# A helical minibinder against ribosomal protein uL18

The target was large ribosomal subunit protein uL18 from Candidatus Daviesbacteria: MKIRKRIVGTEKSPRLSVFRSSKHIYAQIIDDSQGKTLVSVSDLTISGKKTEKAYAVGKKLAEKAVKKKITEVIFDRGGFLYHGRITELAKGAREGGLKF

The starting design was a 93-residue minibinder: SQIKLLAETVDEIMASLSSLGGYQRVFLRAVGEIMDRLDSGESLESAVESIIKKMKRVIRRLKRRGASQEIIDKGRDFRRRLKRLLDRVRASQ

Predicted complex (target, then binder):
């Protein structure tokens, strides 16, 4: 299966999963032991340039996660290169309180 | 607004798909296409209706290629969520 990922999160270090389209980005934090999304954020209601929205998605995701006592995650870039919007999302998530 | 309806539906879809591992991307790509088409000026009704039809074919292909029943059931649930969104969009017009 060509789209499977090998990165697996746990309850103590859940997986920060990122997906992007040409114009949009969204992210979630997943407890893979239960197959359960703990938090999620999309950029549909966020204004700005693509990179600004990616940063905001990351920061908002982190703020929601910290409220749920989630501070340590495993970053899963989902096969996307670690540059551009993906790095901006990661920057926002770290500044919002997530460690990875 | 229609963007709020879409955002709510996307949240539900992301939560529903979290157990699918790599297959999650198949369905998230379809969501991304809806959002991109909306930004390009296409109506939400048209984009969602088109993706509902496309996903029927995608699910049929997944089944033919041996995807598990869980994946097939999640794909059908994905289409049901899009159909509910379509109904709400039509009702708002």
């Amino acid at each position: 299966m060509k789209i499977r990922k090998r990165i697996v999160g746990t309850e103590k270090s859940p997986r920060l999963s990122v997906f992007r389209s040409s114009k949009h980005i969204y992210a979630q934090i997943i407890d893979d032991s239960q197959g359960k999304t703990l938090v999620s954020v999309s950029d549909l209601t966020i204004s700005g340039k693509k990179t600004e929205k990616a940063y905001a998605v990351g920061k908002k995701l982190a703020e929601k996660a910290v409220k749920k006592k989630i501070t340590e995650v495993i970053f899963d870039r989902g096969g996307f290169l670690y540059h551009g919007r993906i790095t901006e999302l990661a920057k926002g998530a770290r500044e919002g309180g997530l460690k990875f | 607004s229609q963007i709020k309806l879409l955002a709510e539906t996307v949240d539900e879809i992301m939560a529903s798909l979290s157990s699918l591992g790599g297959y999650q991307r198949v369905f998230l790509r379809a969501v991304g296409e809806i959002m991109d088409r909306l930004d390009s000026g296409e109506s939400l009704e048209s984009a969602v209706e088109s993706i509902i039809k496309k996903m029927k074919r995608v699910i049929r292909r997944l089944k033919r290629r041996g995807a598990s029943q869980e994946i097939i059931d999640k794909g059908r649930d994905f289409r049901r969520r899009l159909k509910r969104l379509l109904d709400r969009v039509r009702a708002s017009q």

The site lay across the target's strands and their adjoining loops. The binder's first helix ran past target Leu44, Ser40 and Thr37, and the following loop met target Gly35. Its second helix covered target Phe19 and Tyr26 and reached the stretch from Ser21 to His24.

All structures and binding effects here were computed, and none was measured. Each step made one mutation in the working design, meaning the best design up to that point.

## The second helix against target Tyr26 and His24

The first step changed binder Leu28 to Val. The leucine had rested against target Phe19 and Tyr26, with its backbone hydrogen-bonded to the tyrosine. Swapping in valine was predicted to leave a weaker binder. Valine reached only Phe19, and binder Arg25 and Met35 also lost contact with these rings. The short, branched side chain probably could not span the aromatic patch, and leucine stayed.

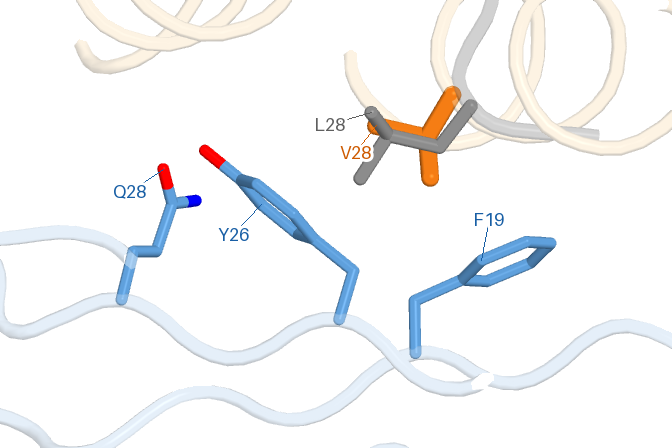
Leu28 to Val near target Phe19, Tyr26 and Gln28, with the old side chain gray, the new one orange and target residues blue. In every panel, a dashed line is a polar contact in that particular model; the text goes by what most predictions agree on, which may be fewer bonds.

Next, binder Asp39, which touched target Lys23 and hydrogen-bonded to His24, became Ser. Binding was expected to be tighter, and Ser39 entered the working design. Serine kept the His24 bond without pressing against either residue, while the backbone of binder Gly32 gained a bond to target Tyr26. A smaller side chain may have let the helix settle more comfortably.

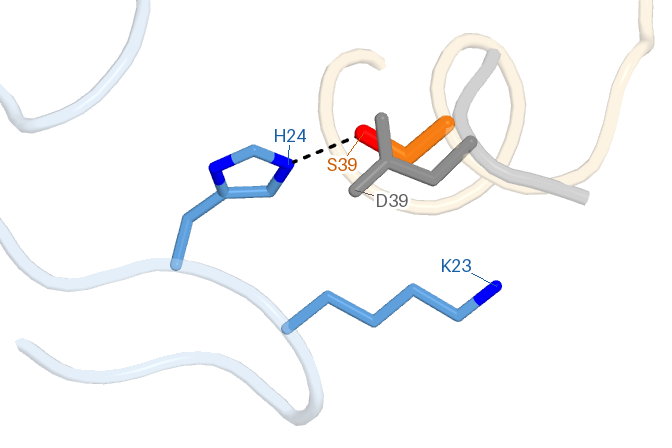
Asp39 to Ser beside target Lys23 and His24.

## The strands and the loop at target Ser21

Binder Ala15 to Met altered a first-helix residue that only grazed target Thr37. Given methionine, the design was predicted to bind better, and the mutation was kept. The new side chain lay along target Thr37, Leu38 and Val39, and binder Met14 gained contacts, although binder Ser18 lost some. The long, flexible methionine probably buried surface beyond alanine's reach.

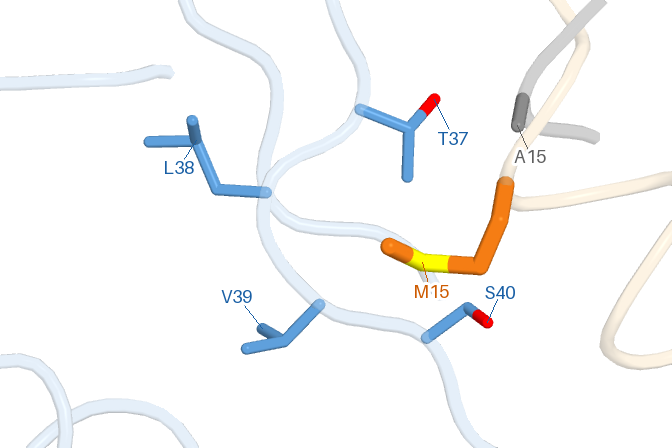
Ala15 to Met beside target Thr37, Leu38, Val39 and Ser40.

The following step changed binder Asp36 to Ser. The aspartate had hydrogen-bonded to target Ser21 and to the backbone of Ser22 and Lys23. The mutation made modelled binding far weaker and was dropped. The binder adopted a different pose, with Ser36 bonded to target Arg6. A carboxylate can accept hydrogen bonds from several groups in a loop at once, so aspartate had likely anchored this end of the helix.

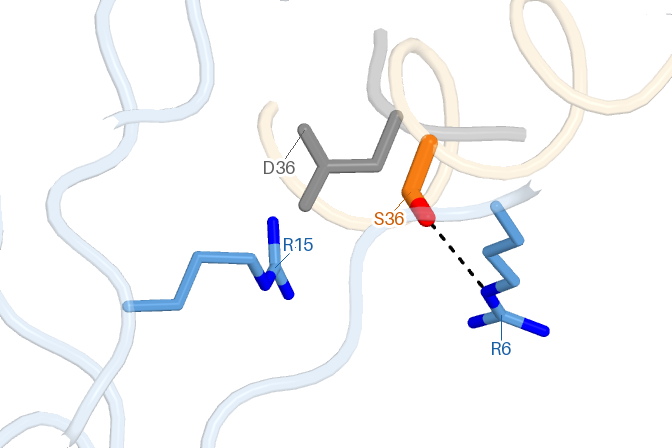
Asp36 to Ser with target Arg6 and Arg15, the old binder laid onto the new pose.

Binder Asp11 to Glu lengthened a side chain that lightly brushed target Ser40 and Ser42. The swap was predicted to leave a much weaker binder, so aspartate stayed. Glutamate formed a salt bridge with target Lys64, but binder Met14 lost its bond to target Gln28 and its contact with Val41, and binder Met15 left target Leu38. Those losses may have outweighed the new charge pair.

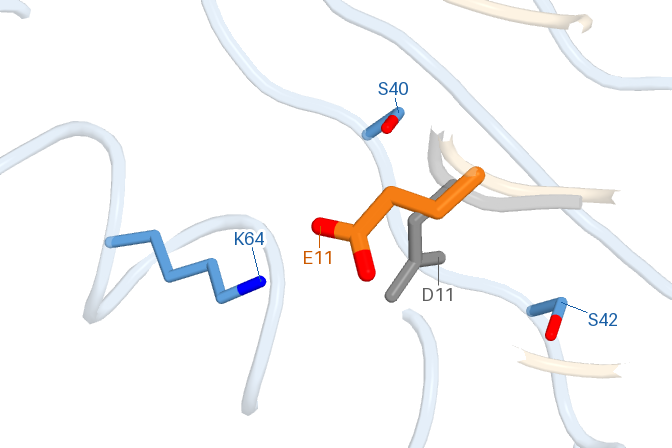
Asp11 to Glu with target Ser40, Ser42 and Lys64.

Binder Met14 was then changed to Ala. It had lain across target Tyr26, Gln28, Ser40, Val41 and Ser42. With alanine, binding was expected to be far weaker, and methionine was retained. Ala14 kept only the Tyr26 contact and a bond from its backbone to target Thr37. The pose shifted, and binder Met15 lost much of its packing, suggesting that Met14 had seated the helix on the strands.

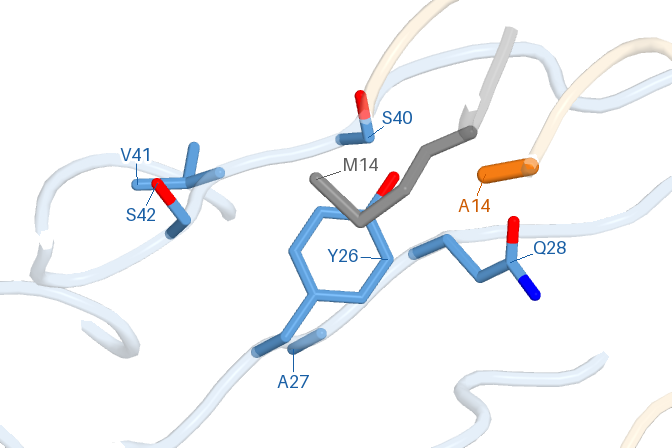
Met14 to Ala among target Tyr26, Ala27, Gln28, Ser40, Val41 and Ser42.

## Around target Thr37 and Ser40

In the binder's loop, Ser18, which now rested against target Gly35, became Gly. The design was predicted to bind better, and Gly18 was carried forward. Its backbone took over a hydrogen bond to target Thr37 from binder Leu17, and binder Asp11 gained one to target Ser40. Glycine's small size and backbone freedom may have let the loop fit the strand more closely.

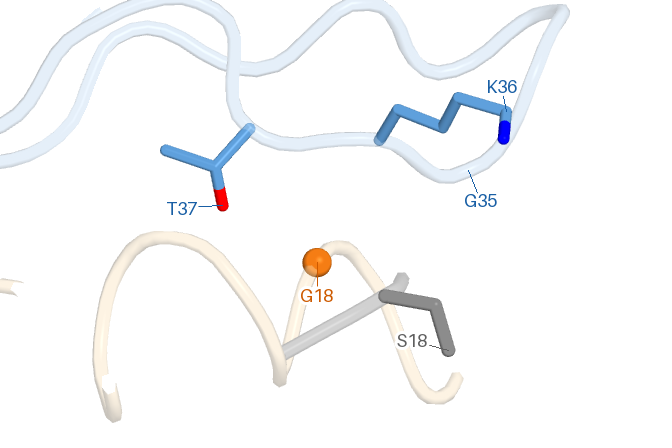
Ser18 to Gly beside target Gly35, Lys36 and Thr37.

Binder Met15 to Gly came next, at the position covering target Thr37, Leu38 and Val39. It made computed binding weaker and was not kept. Glycine scarcely reached Thr37, and the hydrogen bonds from binder Asp11 and Gly18 disappeared. Like the earlier comparison with alanine, this suggested that the position benefited from a side chain long enough to lie on the strand.

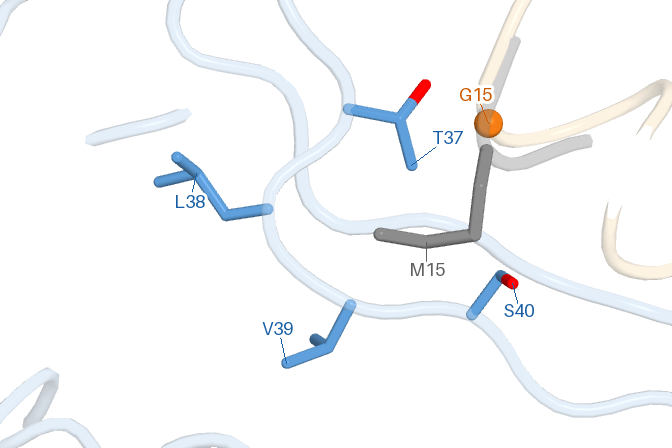
Met15 to Gly beside target Thr37, Leu38, Val39 and Ser40.

Binder Asp11 to Glu was tried again, now with Gly18 present and the aspartate hydrogen-bonded to target Ser40. This time the swap was predicted to leave a roughly equal binder, and Asp11 remained. Glutamate traded the Ser40 bond for the salt bridge to target Lys64, while binder Met14 and Met15 held their contacts. The earlier penalty therefore seemed to depend on the surrounding design, and the salt bridge brought no net gain in either setting.

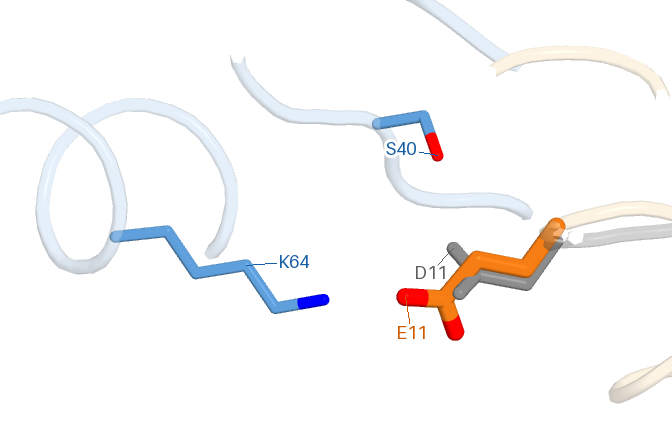
Asp11 to Glu with target Ser40 and Lys64.

## The second helix and the helices behind it

Binder Leu28 to Met returned to the residue lying on target Phe19 and Tyr26. Binding was expected to be about the same, and the working design kept leucine. Methionine touched both rings and preserved the backbone's bond to Tyr26, apparently supplying the reach that valine had lacked.

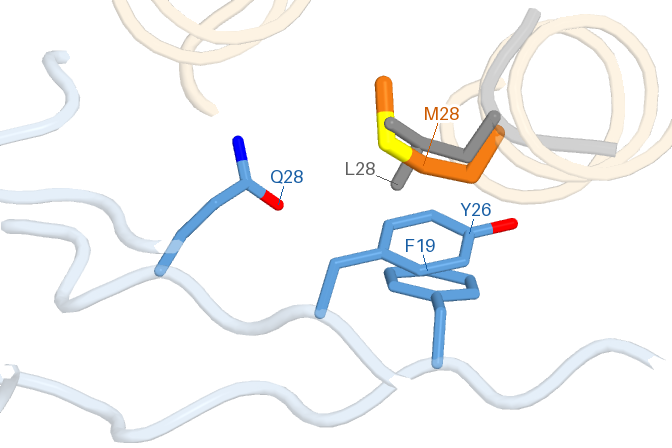
Leu28 to Met near target Phe19, Tyr26 and Gln28.

Binder Ser39, hydrogen-bonded to target His24, was then changed to Tyr. Given tyrosine, the design was predicted to bind worse, so serine stayed. The ring leaned on target Lys23, and the His24 bond was lost. With serine ahead of both aspartate and tyrosine, this position appeared to favor a hydrogen bond made with little bulk.

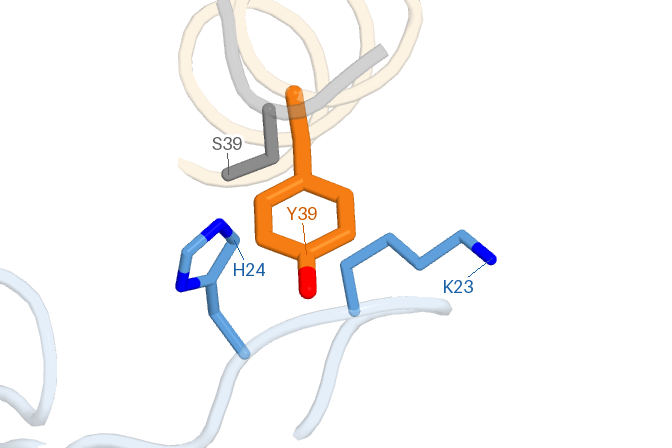
Ser39 to Tyr beside target Lys23 and His24.

Binder Ser50 to Ala changed a third-helix residue with no lasting target contact. It made essentially no difference to modelled binding and was not adopted. Alanine also stayed clear of the target, which probably explained the result.

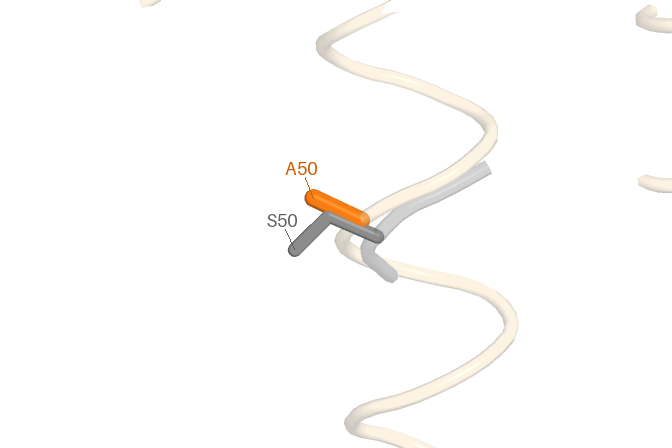
Ser50 to Ala, with no target residue close enough to draw.

On the fourth helix, binder Lys74, also without a stable target partner, became Arg. The swap was predicted to leave about as good a binder, and lysine remained. Arginine kept the positive charge and found no partner either, so the interface likely felt little change.

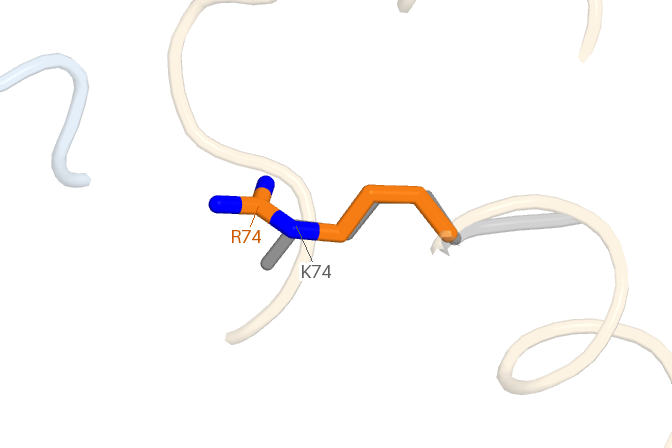
Lys74 to Arg, with no target residue near enough to show.

Binder Leu28 to Tyr placed a ring where leucine had met target Phe19 and Tyr26. Binding was expected to be little different, and leucine again stayed. Tyrosine retained those contacts and added a hydrogen bond to target Gln28, while binder Gln24 bonded to target Arg15 and Ser17. However, binder Asp11 and Met14 lost contact with target Ser40, and Met14 lost its Gln28 bond, so gains and losses may have cancelled.

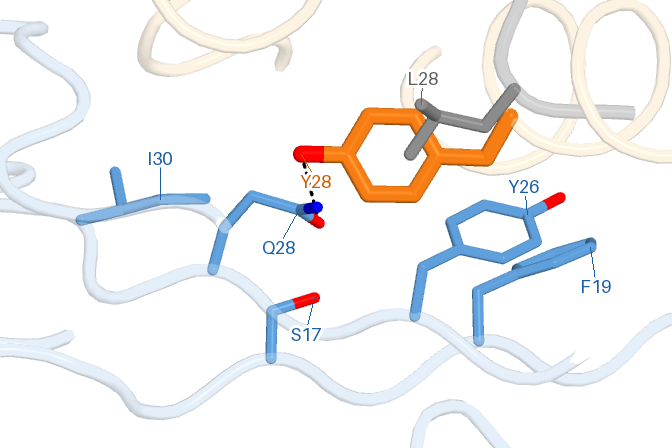
Leu28 to Tyr among target Ser17, Phe19, Tyr26, Gln28 and Ile30.

## The binder's loop beside target Gly35

Binder Gly18, whose backbone bonded to target Thr37, was changed to Glu. The design was predicted to bind far worse, and glycine was retained. Glutamate lost that bond and merely skimmed target Gly35, while binder Asp11 and Met14 also lost contacts. The preference for glycine, then serine, then glutamate suggested that the loop fitted best without a side chain here.

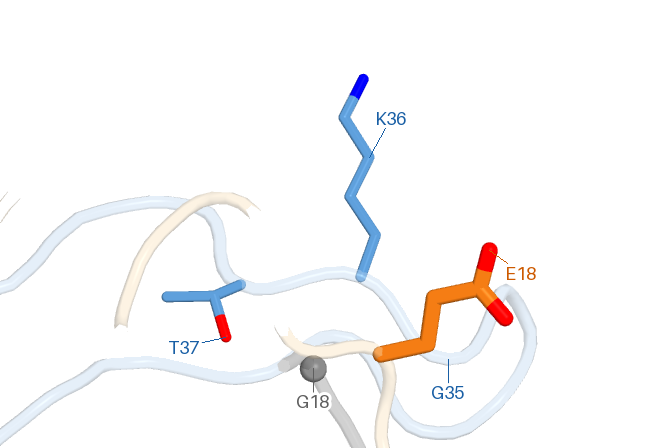
Gly18 to Glu beside target Gly35, Lys36 and Thr37.

Binder Ser19 to Gly changed a residue that hydrogen-bonded to target Asp32, touched Gly35 and shared a backbone-to-backbone bond with it. The mutation left computed binding about the same, so serine stayed. Glycine kept only the backbone bond, and binder Gln24 regained a bond to target Gln28. The serine side chain seemed dispensable, or its loss was offset.

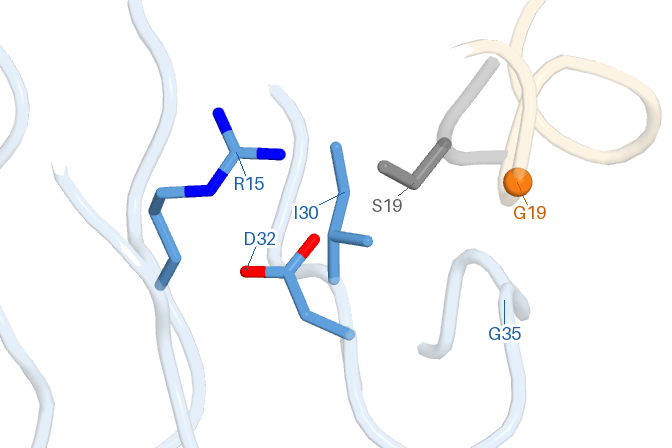
Ser19 to Gly with target Arg15, Ile30, Asp32 and Gly35.

## The whole interface

The best design carried Ala15 to Met, Ser18 to Gly and Asp39 to Ser. It was predicted to bind far better than the starting design, with a confidently modelled interface.

Its sequence was: SQIKLLAETVDEIMMSLGSLGGYQRVFLRAVGEIMDRLSSGESLESAVESIIKKMKRVIRRLKRRGASQEIIDKGRDFRRRLKRLLDRVRASQ

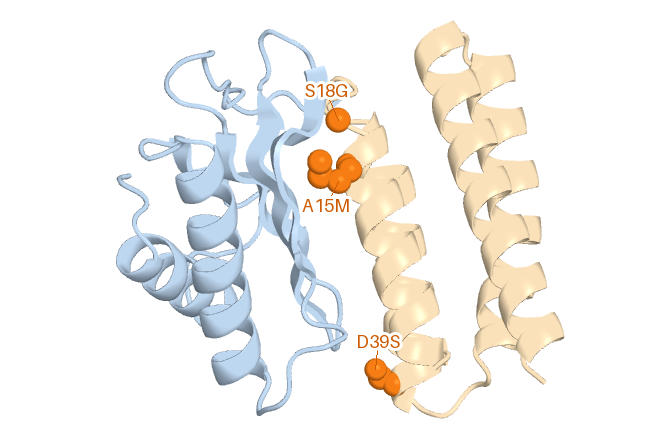
The final complex, with the target pale blue, the binder pale orange and side chains that differ from the start as orange spheres.

The predictions favored long, nonpolar side chains over the target's strands, with methionine at binder positions 14 and 15. Position 28 needed to reach both target Phe19 and Tyr26, which leucine, methionine and tyrosine did about equally well. Around this core, they favored binder Asp36 to grip the loop at target Ser21, a small hydrogen-bonding serine at 39 facing target His24, and glycine at 18 beside target Thr37.

They argued against short side chains at 14, 15 and 28, serine at 36, and bulky residues at 18 and 39. Glutamate at 11 was neutral at best, a reminder that a new salt bridge or hydrogen bond had to be weighed against the contacts lost around it.